Designing a nanobody against a putative ester cyclase

The surface this nanobody covers, on a putative ester cyclase from Rhodobacterales, is mostly helix and loop. Alanines, a leucine and prolines offer nonpolar patches, bordered by polar side chains and exposed backbone.

Target sequence: MSKRHLVERWFTAIWENNNAAVLAELLHPSVRESNTLDGMPNPHDDFPVLVEAVHRLIGRFSVDILHHMEDGDWTSTFFVLRSDVHGSEQNVSADGIVMMRFIDNQIAELRSRFDAFTFFEQLGQLPEEAMPACLAGQRLTWA

Starting nanobody: EVQLVESGGGLVQAGGSLRLSCVASGIIPDNHILAWYRQPPGNERDWVATIYKEQLAYADSVKGRFTVSRDNAKNTLYLQMNSLEPEDTATYYCWDLNRRIWGQGTLVTVSS

Here is the predicted structure of the unmutated complex.
């Protein structure tokens, strides 16, 4: 099974279908997580919580792979999450990168960066122009 | 320190059935991902089946023949194995993915 197909199955089964039972199929038992989503600790411990939270926020969504690169046992995949399918409850489009290292067709290491600012800004949970304001040295505060 | 202990393995003829149990020494939260693996003689440990809440997943080689279930009141994970084949011969392990703990295994031997 190709690494590209394994990455596709990751997005489809775990994320789009919210099917955490597939995690044991895809994750090597020795898997080390190190930056799935900012602030989340462990993919095999917290992934179902994170995935459920995203479904709660936006309903159904799709994940498209825009670029996929491989180097030895590693993949680097540039993706876009879109709420553009039947059952979507919001209008969101945000991208990210996930890197995976494979052992025997299972994910042994997973590192990701997701554009959480765009995601939450589109949901109305951040002030307008939050990123430019922070770059200008302004502190965001809650009222 | 939760421990997992498998039981129910043994010798069975091809076409037969066995039910494996995995008893935890403490509470297993409902949101833990529990799985069965097996290690055939001289081979790597292979994933067999997983249960997470109401979600189930099975390896293609066992789909339709094996059923995973759990009893929360007894802190027990089960694997019902039907239509057993000689290729199912292995040591079967339960795995709590969230705690990263294995049981010690129970041997299943399927004779032809």
């Amino acid at each position: 099974m190709s690494k590209r197909h394994l990455v596709e199955r990751w997005f489809t089964a775990i994320w789009e279908n919210n099917n955490a039972a597939v995690l044991a199929e895809l994750l090597h038992p020795s898997v080390r997580e190190s930056n799935t989503l900012d602030g989340m600790p462990n993919p095999h411990d917290d992934f179902p919580v994170l995935v459920e939270a995203v479904h709660r926020l936006i309903g159904r969504f799709s994940v498209d792979i825009l670029h996929h690169m491989e180097d030895g046992d590693w993949t680097s995949t540039f993706f876009v999450l879109r709420s553009d399918v039947h059952g979507s409850e919001q209008n969101v489009s945000a991208d990210g990168i996930v890197m995976m290292r494979f052992i025997d067709n299972q994910i042994a290491e997973l590192r990701s960066r997701f554009d959480a600012f765009t995601f939450f800004e589109q949901l109305g949970q951040l002030p307008e122009e939050a990123m430019p304001a922070c770059l200008a040295g302004q502190r965001l505060t809650w009222a | 320190e939760v421990q997992l202990v498998e039981s129910g393995g043994g010798l069975v003829q091809a076409g037969g059935s066995l039910r494996l149990s995995c008893v935890a020494s403490g509470i297993i939260p409902d949101n833990h991902i529990l799985a069965w693996y097996r290690q055939p003689p001289g081979n790597e440990r292979d994933w067999v089946a997983t249960i997470y809440k109401e979600q189930l997943a099975y390896a293609d080689s066992v789909k339709g023949r094996f059923t995973v279930s759990r009893d929360n009141a007894k802190n027990t994970l089960y694997l019902q194995m039907n239509s057993l084949e000689p290729e199912d011969t292995a040591t079967y392990y339960c795995w709590d993915l969230n705690r990263r703990i294995w049981g010690q295994g129970t041997l299943v031997t399927v004779s032809s």

Every structure and outcome here is computed rather than measured. Each step makes one or more swaps in the nanobody and is compared with the baseline, the best design so far. Swaps carry forward only when they create a new baseline.

Step 1. Should I expect Y52V in CDR2 to boost binding?

Prediction: No, expect a steep decline. Binder Y52 rests against target A20, A21 and P48, and with valine the nanobody cannot be placed reliably. The short branch probably cannot replace the broad ring.

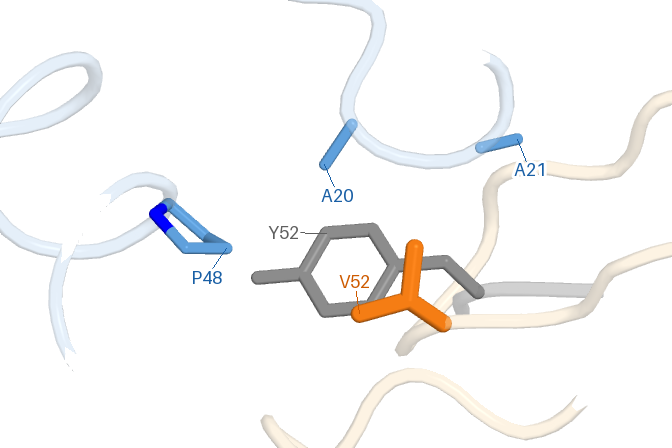
Y52V beside target A20, A21 and P48, with the old side chain gray, the new one orange and target residues blue. The close-ups each come from a single predicted structure, whose polar contacts are dashed; the discussion ignores those that don't recur across predictions.

Step 2. How do T50A and A57S in CDR2 affect binding?

Prediction: Favorably; binding improves, giving a new baseline. Binder position 50 keeps target A21 but leaves A24, while S57 touches target V22 as well as A21. Binder N98 also gains a hydrogen bond to target D45. Neither swap can be credited alone.

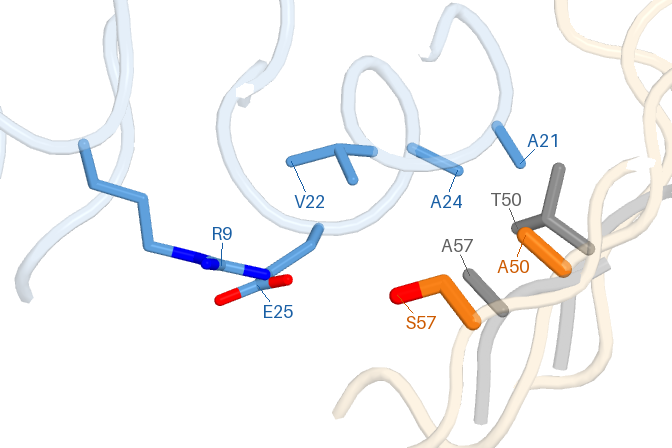
T50A and A57S near target A21, V22, A24 and E25.

Step 3. If I introduce L56P in CDR2, does binding go down?

Prediction: Yes, it drops. Either side chain only grazes target A21, but binder Q55 loses its hydrogen bonds to the target backbone at N18 and A20. Proline may bend the loop out of position.

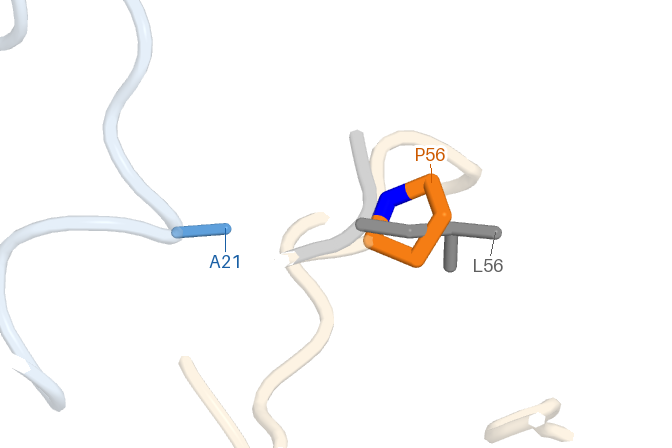
L56P beside target A21.

Step 4. Should I expect a boost from Q55S in CDR2 with R100E in CDR3?

Prediction: No, expect a large decline. Binder Q55 hydrogen-bonds to the target backbone at N18, A20 and A21, and binder R100 to target H44 and the V31 backbone. The variant has no dependable placement. Shorter reach, reversed charge or both could be responsible.

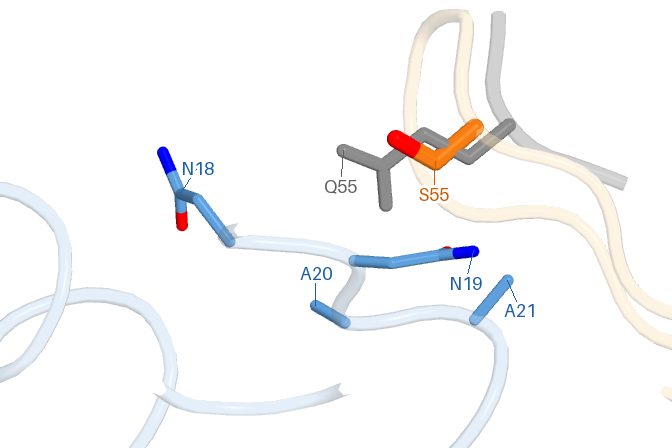
Q55S beside target N18, N19, A20 and A21.

Step 5. What is the effect of I51P in CDR2?

Prediction: Unfavorable; binding suffers badly. Binder I51 hardly meets target A21, yet proline leaves no convincing complex. The contacts do not explain this, though proline may disturb the nanobody's own fold.

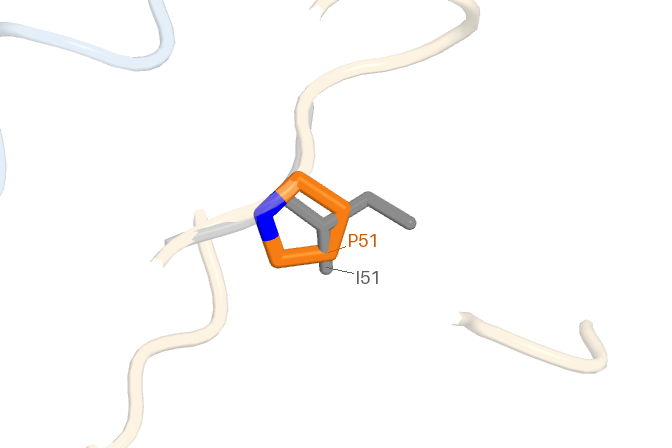
A close-up of I51P in the binder.

Step 6. If I introduce R100W in CDR3, does binding go down?

Prediction: Yes, it drops sharply. Arginine hydrogen-bonds to target H44 and the V31 backbone, whereas tryptophan leaves the binding arrangement uncertain. A rigid ring probably cannot reproduce the reach of arginine's polar tip.

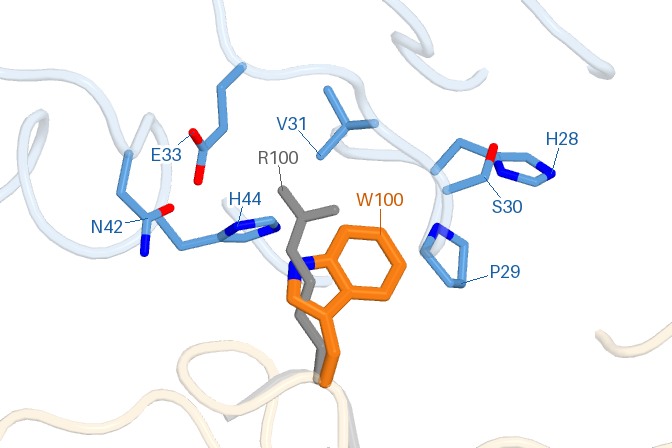
R100W overlaid on the earlier design's pose, near target V31 and H44.

Step 7. Should Q55D in CDR2 with R100N in CDR3 boost binding?

Prediction: No, expect a decline. Both positions lose their hydrogen bonds to the target. Binder D55 merely brushes target N18, N19 and A21, and binder N100 lies against target R32. Though polar, these side chains may be too short.

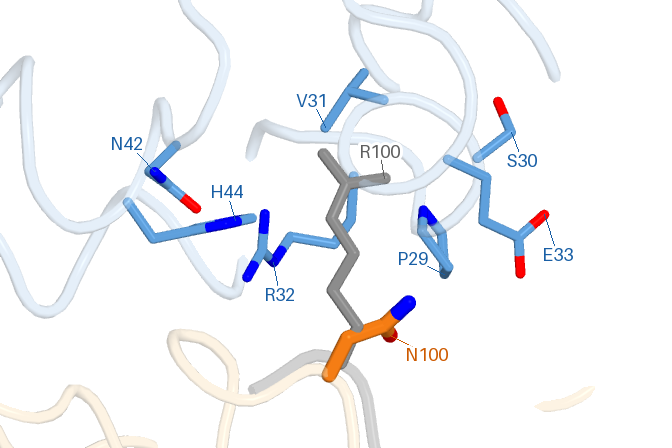
R100N near target V31, R32 and H44.

Step 8. How does Y52V in CDR2 affect the current baseline?

Prediction: Unfavorably; binding suffers greatly. Valine keeps tyrosine's contacts with target A20 and A21 but misses P48. Its smaller surface probably covers this nonpolar patch less well.

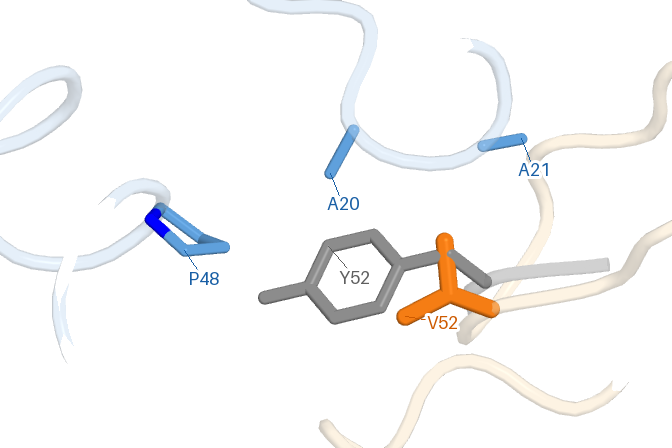
Y52V with target A20, A21 and P48.

Step 9. If I introduce A50K in CDR2 and L97G in CDR3, does binding go down?

Prediction: Yes, it drops steeply. Binder A50 sits against target A21, and binder L97 against target L23, A24 and H44. After the swaps, no trustworthy complex emerges. Lysine may crowd the helix, or glycine may loosen CDR3.

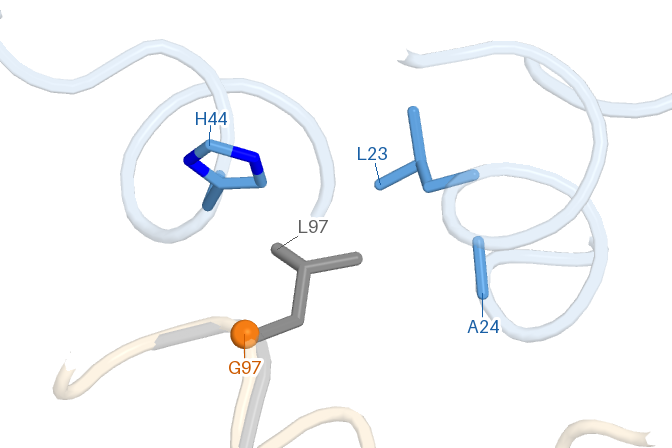
L97G overlaid on the earlier design's pose, near target L23, A24 and H44.

Step 10. Should I expect R100P in CDR3 to boost binding?

Prediction: No, expect a large decline. Proline touches target R32 but cannot donate arginine's hydrogen bonds to V31 and H44, a likely cause. Binder framework residue W102 also parts from target P29.

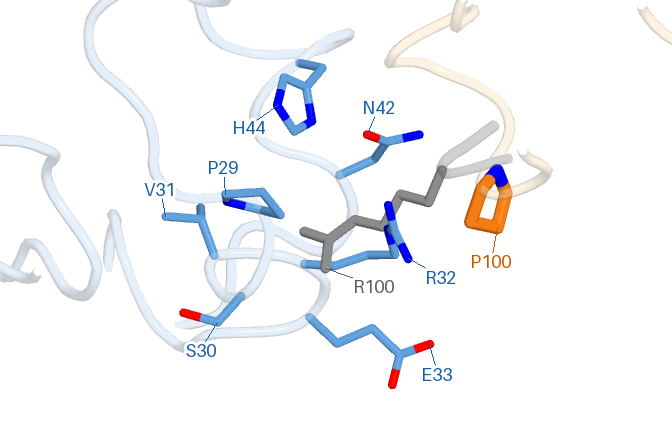
R100P near target P29, V31, R32 and H44.

Step 11. What is the effect of L56F in CDR2?

Prediction: Favorable; binding improves, and F56 joins the baseline. Where leucine only skims target A21, F56 makes a backbone hydrogen bond with target N19. Binder S57 gains a hydrogen bond to target E25, although binder W47 leaves target A24. The ring may help indirectly by positioning the loop.

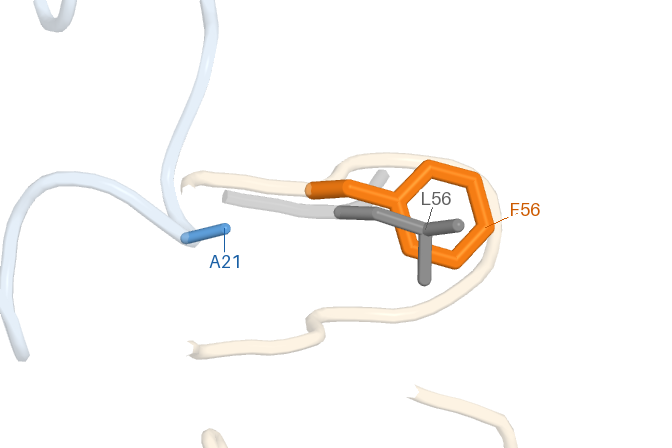
L56F beside target A21.

Step 12. If I introduce I33M in CDR1 and A50S in CDR2, does binding go down?

Prediction: Yes, it drops a long way. Binder I33 and A50 rest on target L23 and A21 respectively, and the variant cannot be positioned with confidence. Extra length or added polarity may suit these nonpolar spots poorly.

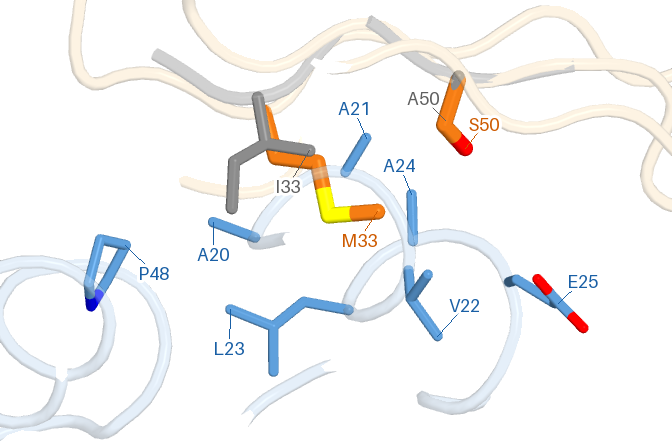
I33M and A50S overlaid on the earlier design's pose, near target A21 and L23.

Step 13. Should Q55E in CDR2 with N98S in CDR3 boost binding?

Prediction: No, expect a severe decline. Binder E55 keeps the contacts with target N19 and A20 but loses the hydrogen bond to the N18 backbone, perhaps because glutamate's side chain cannot donate one. Binder F56 loses its bond to target N19. Binder position 98 grazes target D45 either way, but its swap may still contribute.

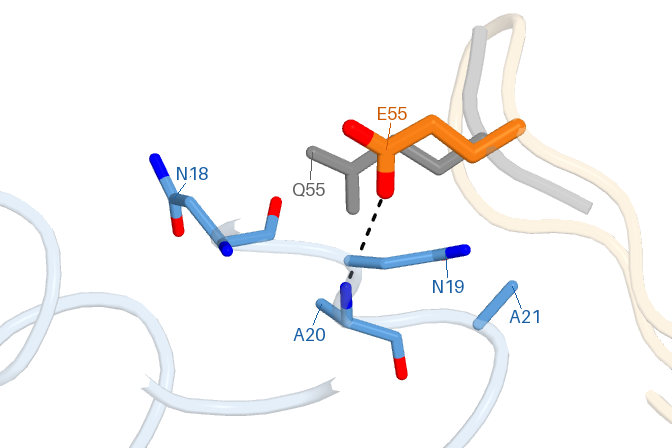
Q55E beside target N18, N19, A20 and A21.

Step 14. How does I33L in CDR1 affect binding?

Prediction: Unfavorably; binding suffers. Leucine touches target A21 and A24 as well as L23, but binder A50 leaves target A21, and binder F56 and S57 lose their hydrogen bonds to target N19 and E25. The altered branching may nudge CDR2 aside.

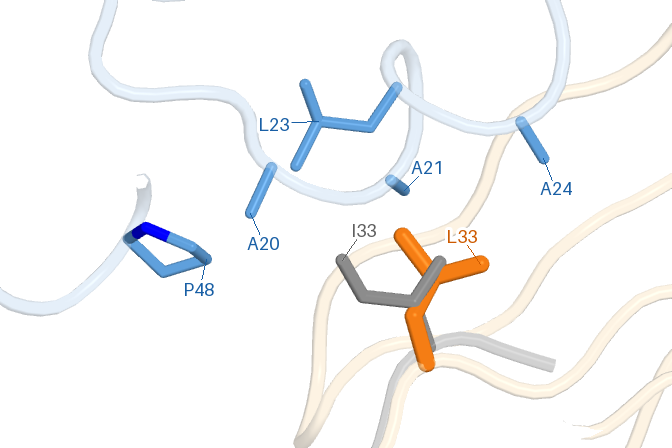
I33L near target A21, L23 and A24.

Step 15. If I introduce S57I in CDR2, does binding go down?

Prediction: Yes, it drops sharply. Isoleucine still meets target A21 and V22 but has no hydroxyl to bond with E25. Binder F56 also loses its bond to target N19, suggesting that the added bulk shifts the loop.

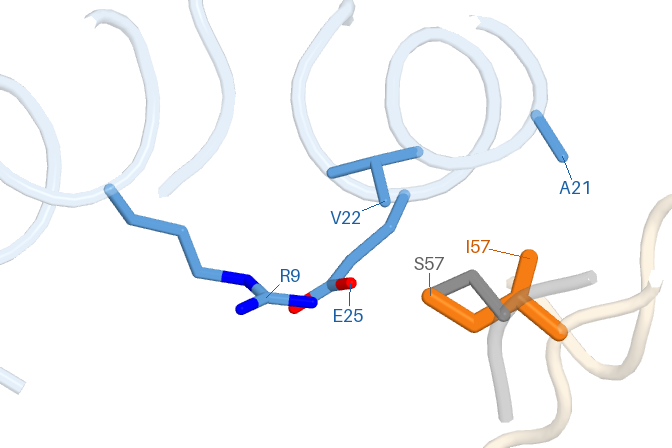
S57I near target A21, V22 and E25.

Step 16. Should I expect a boost from E54D in CDR2 with L97A in CDR3?

Prediction: Yes, a boost is likely, and both enter the baseline. Binder position 54 has no lasting target contact before or after. Binder position 97 trades target L23 and A24 for H44, which binder I33 now also touches, while binder Y52 leaves target P48. Alanine may let CDR3 settle closer, but the swaps' effects cannot be separated.

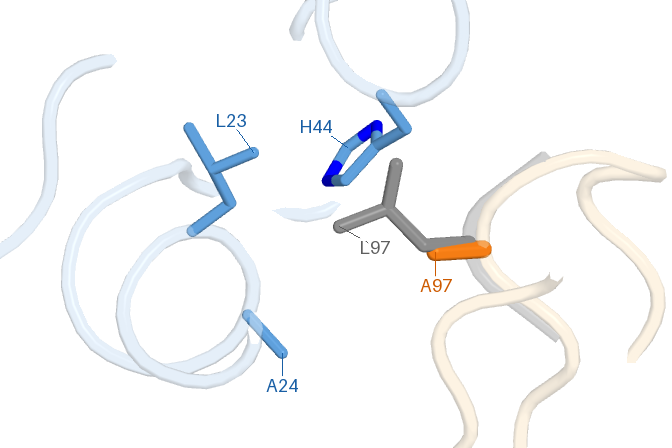
L97A near target L23, A24 and H44.

Step 17. What is the effect of N98M in CDR3?

Prediction: Unfavorable; binding suffers greatly. In this baseline, binder N98 forms hydrogen bonds with target N42, H44 and D45. Methionine lies against H44 and D45 without those bonds, so the polar amide appears important.

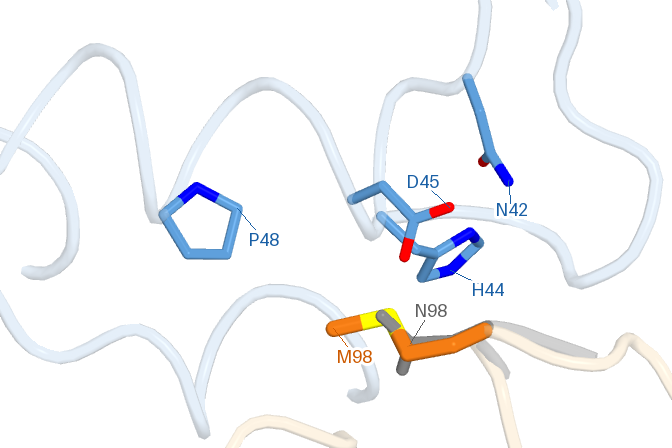
N98M near target N42, H44 and D45.

Step 18. If I introduce Y52L in CDR2, does binding go down?

Prediction: Yes, it drops. Leucine touches target A20 and A21 as tyrosine does, but binder A50 and S57 lose contact with target A21. The flat ring may help seat its neighbors.

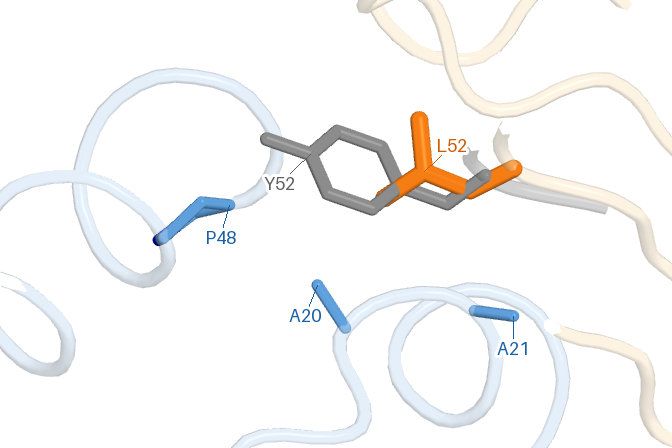
Y52L beside target A20, A21 and P48.

The best design is the step 16 baseline, carrying T50A, E54D, L56F, A57S and L97A. It is predicted to bind far better than the start, with a confidently modelled interface.

Final nanobody: EVQLVESGGGLVQAGGSLRLSCVASGIIPDNHILAWYRQPPGNERDWVAAIYKDQFSYADSVKGRFTVSRDNAKNTLYLQMNSLEPEDTATYYCWDANRRIWGQGTLVTVSS

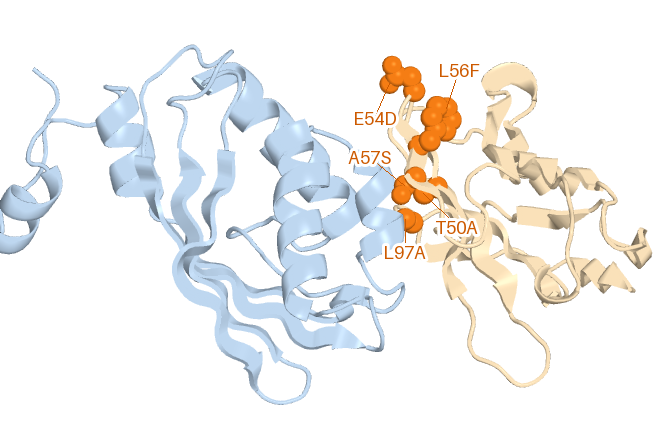
The final complex, with the target pale blue, the binder pale orange and side chains that differ from the start as orange spheres.

Around the target's alanine-rich helix, the predictions favor a binder with isoleucine at 33, a small alanine at 50 and aromatic rings at 52 and 56. They also favor glutamine at 55 to reach the target backbone at N18 and A20, and a small hydroxyl at 57 for target E25.

In CDR3, they favor alanine at 97 (tested only with D54), asparagine at 98 for target N42, H44 and D45, and a long arginine at 100 for target N42 and the P29 and V31 backbone. Binder Y37, W47, W95 and W102 cover target A24, E25 and P29, though no swap tests them.

The predictions argue against proline at binder positions 51, 56 and 100, smaller aliphatic side chains at 52, and nonpolar replacements for the hydrogen-bonding side chains at 57, 98 and 100.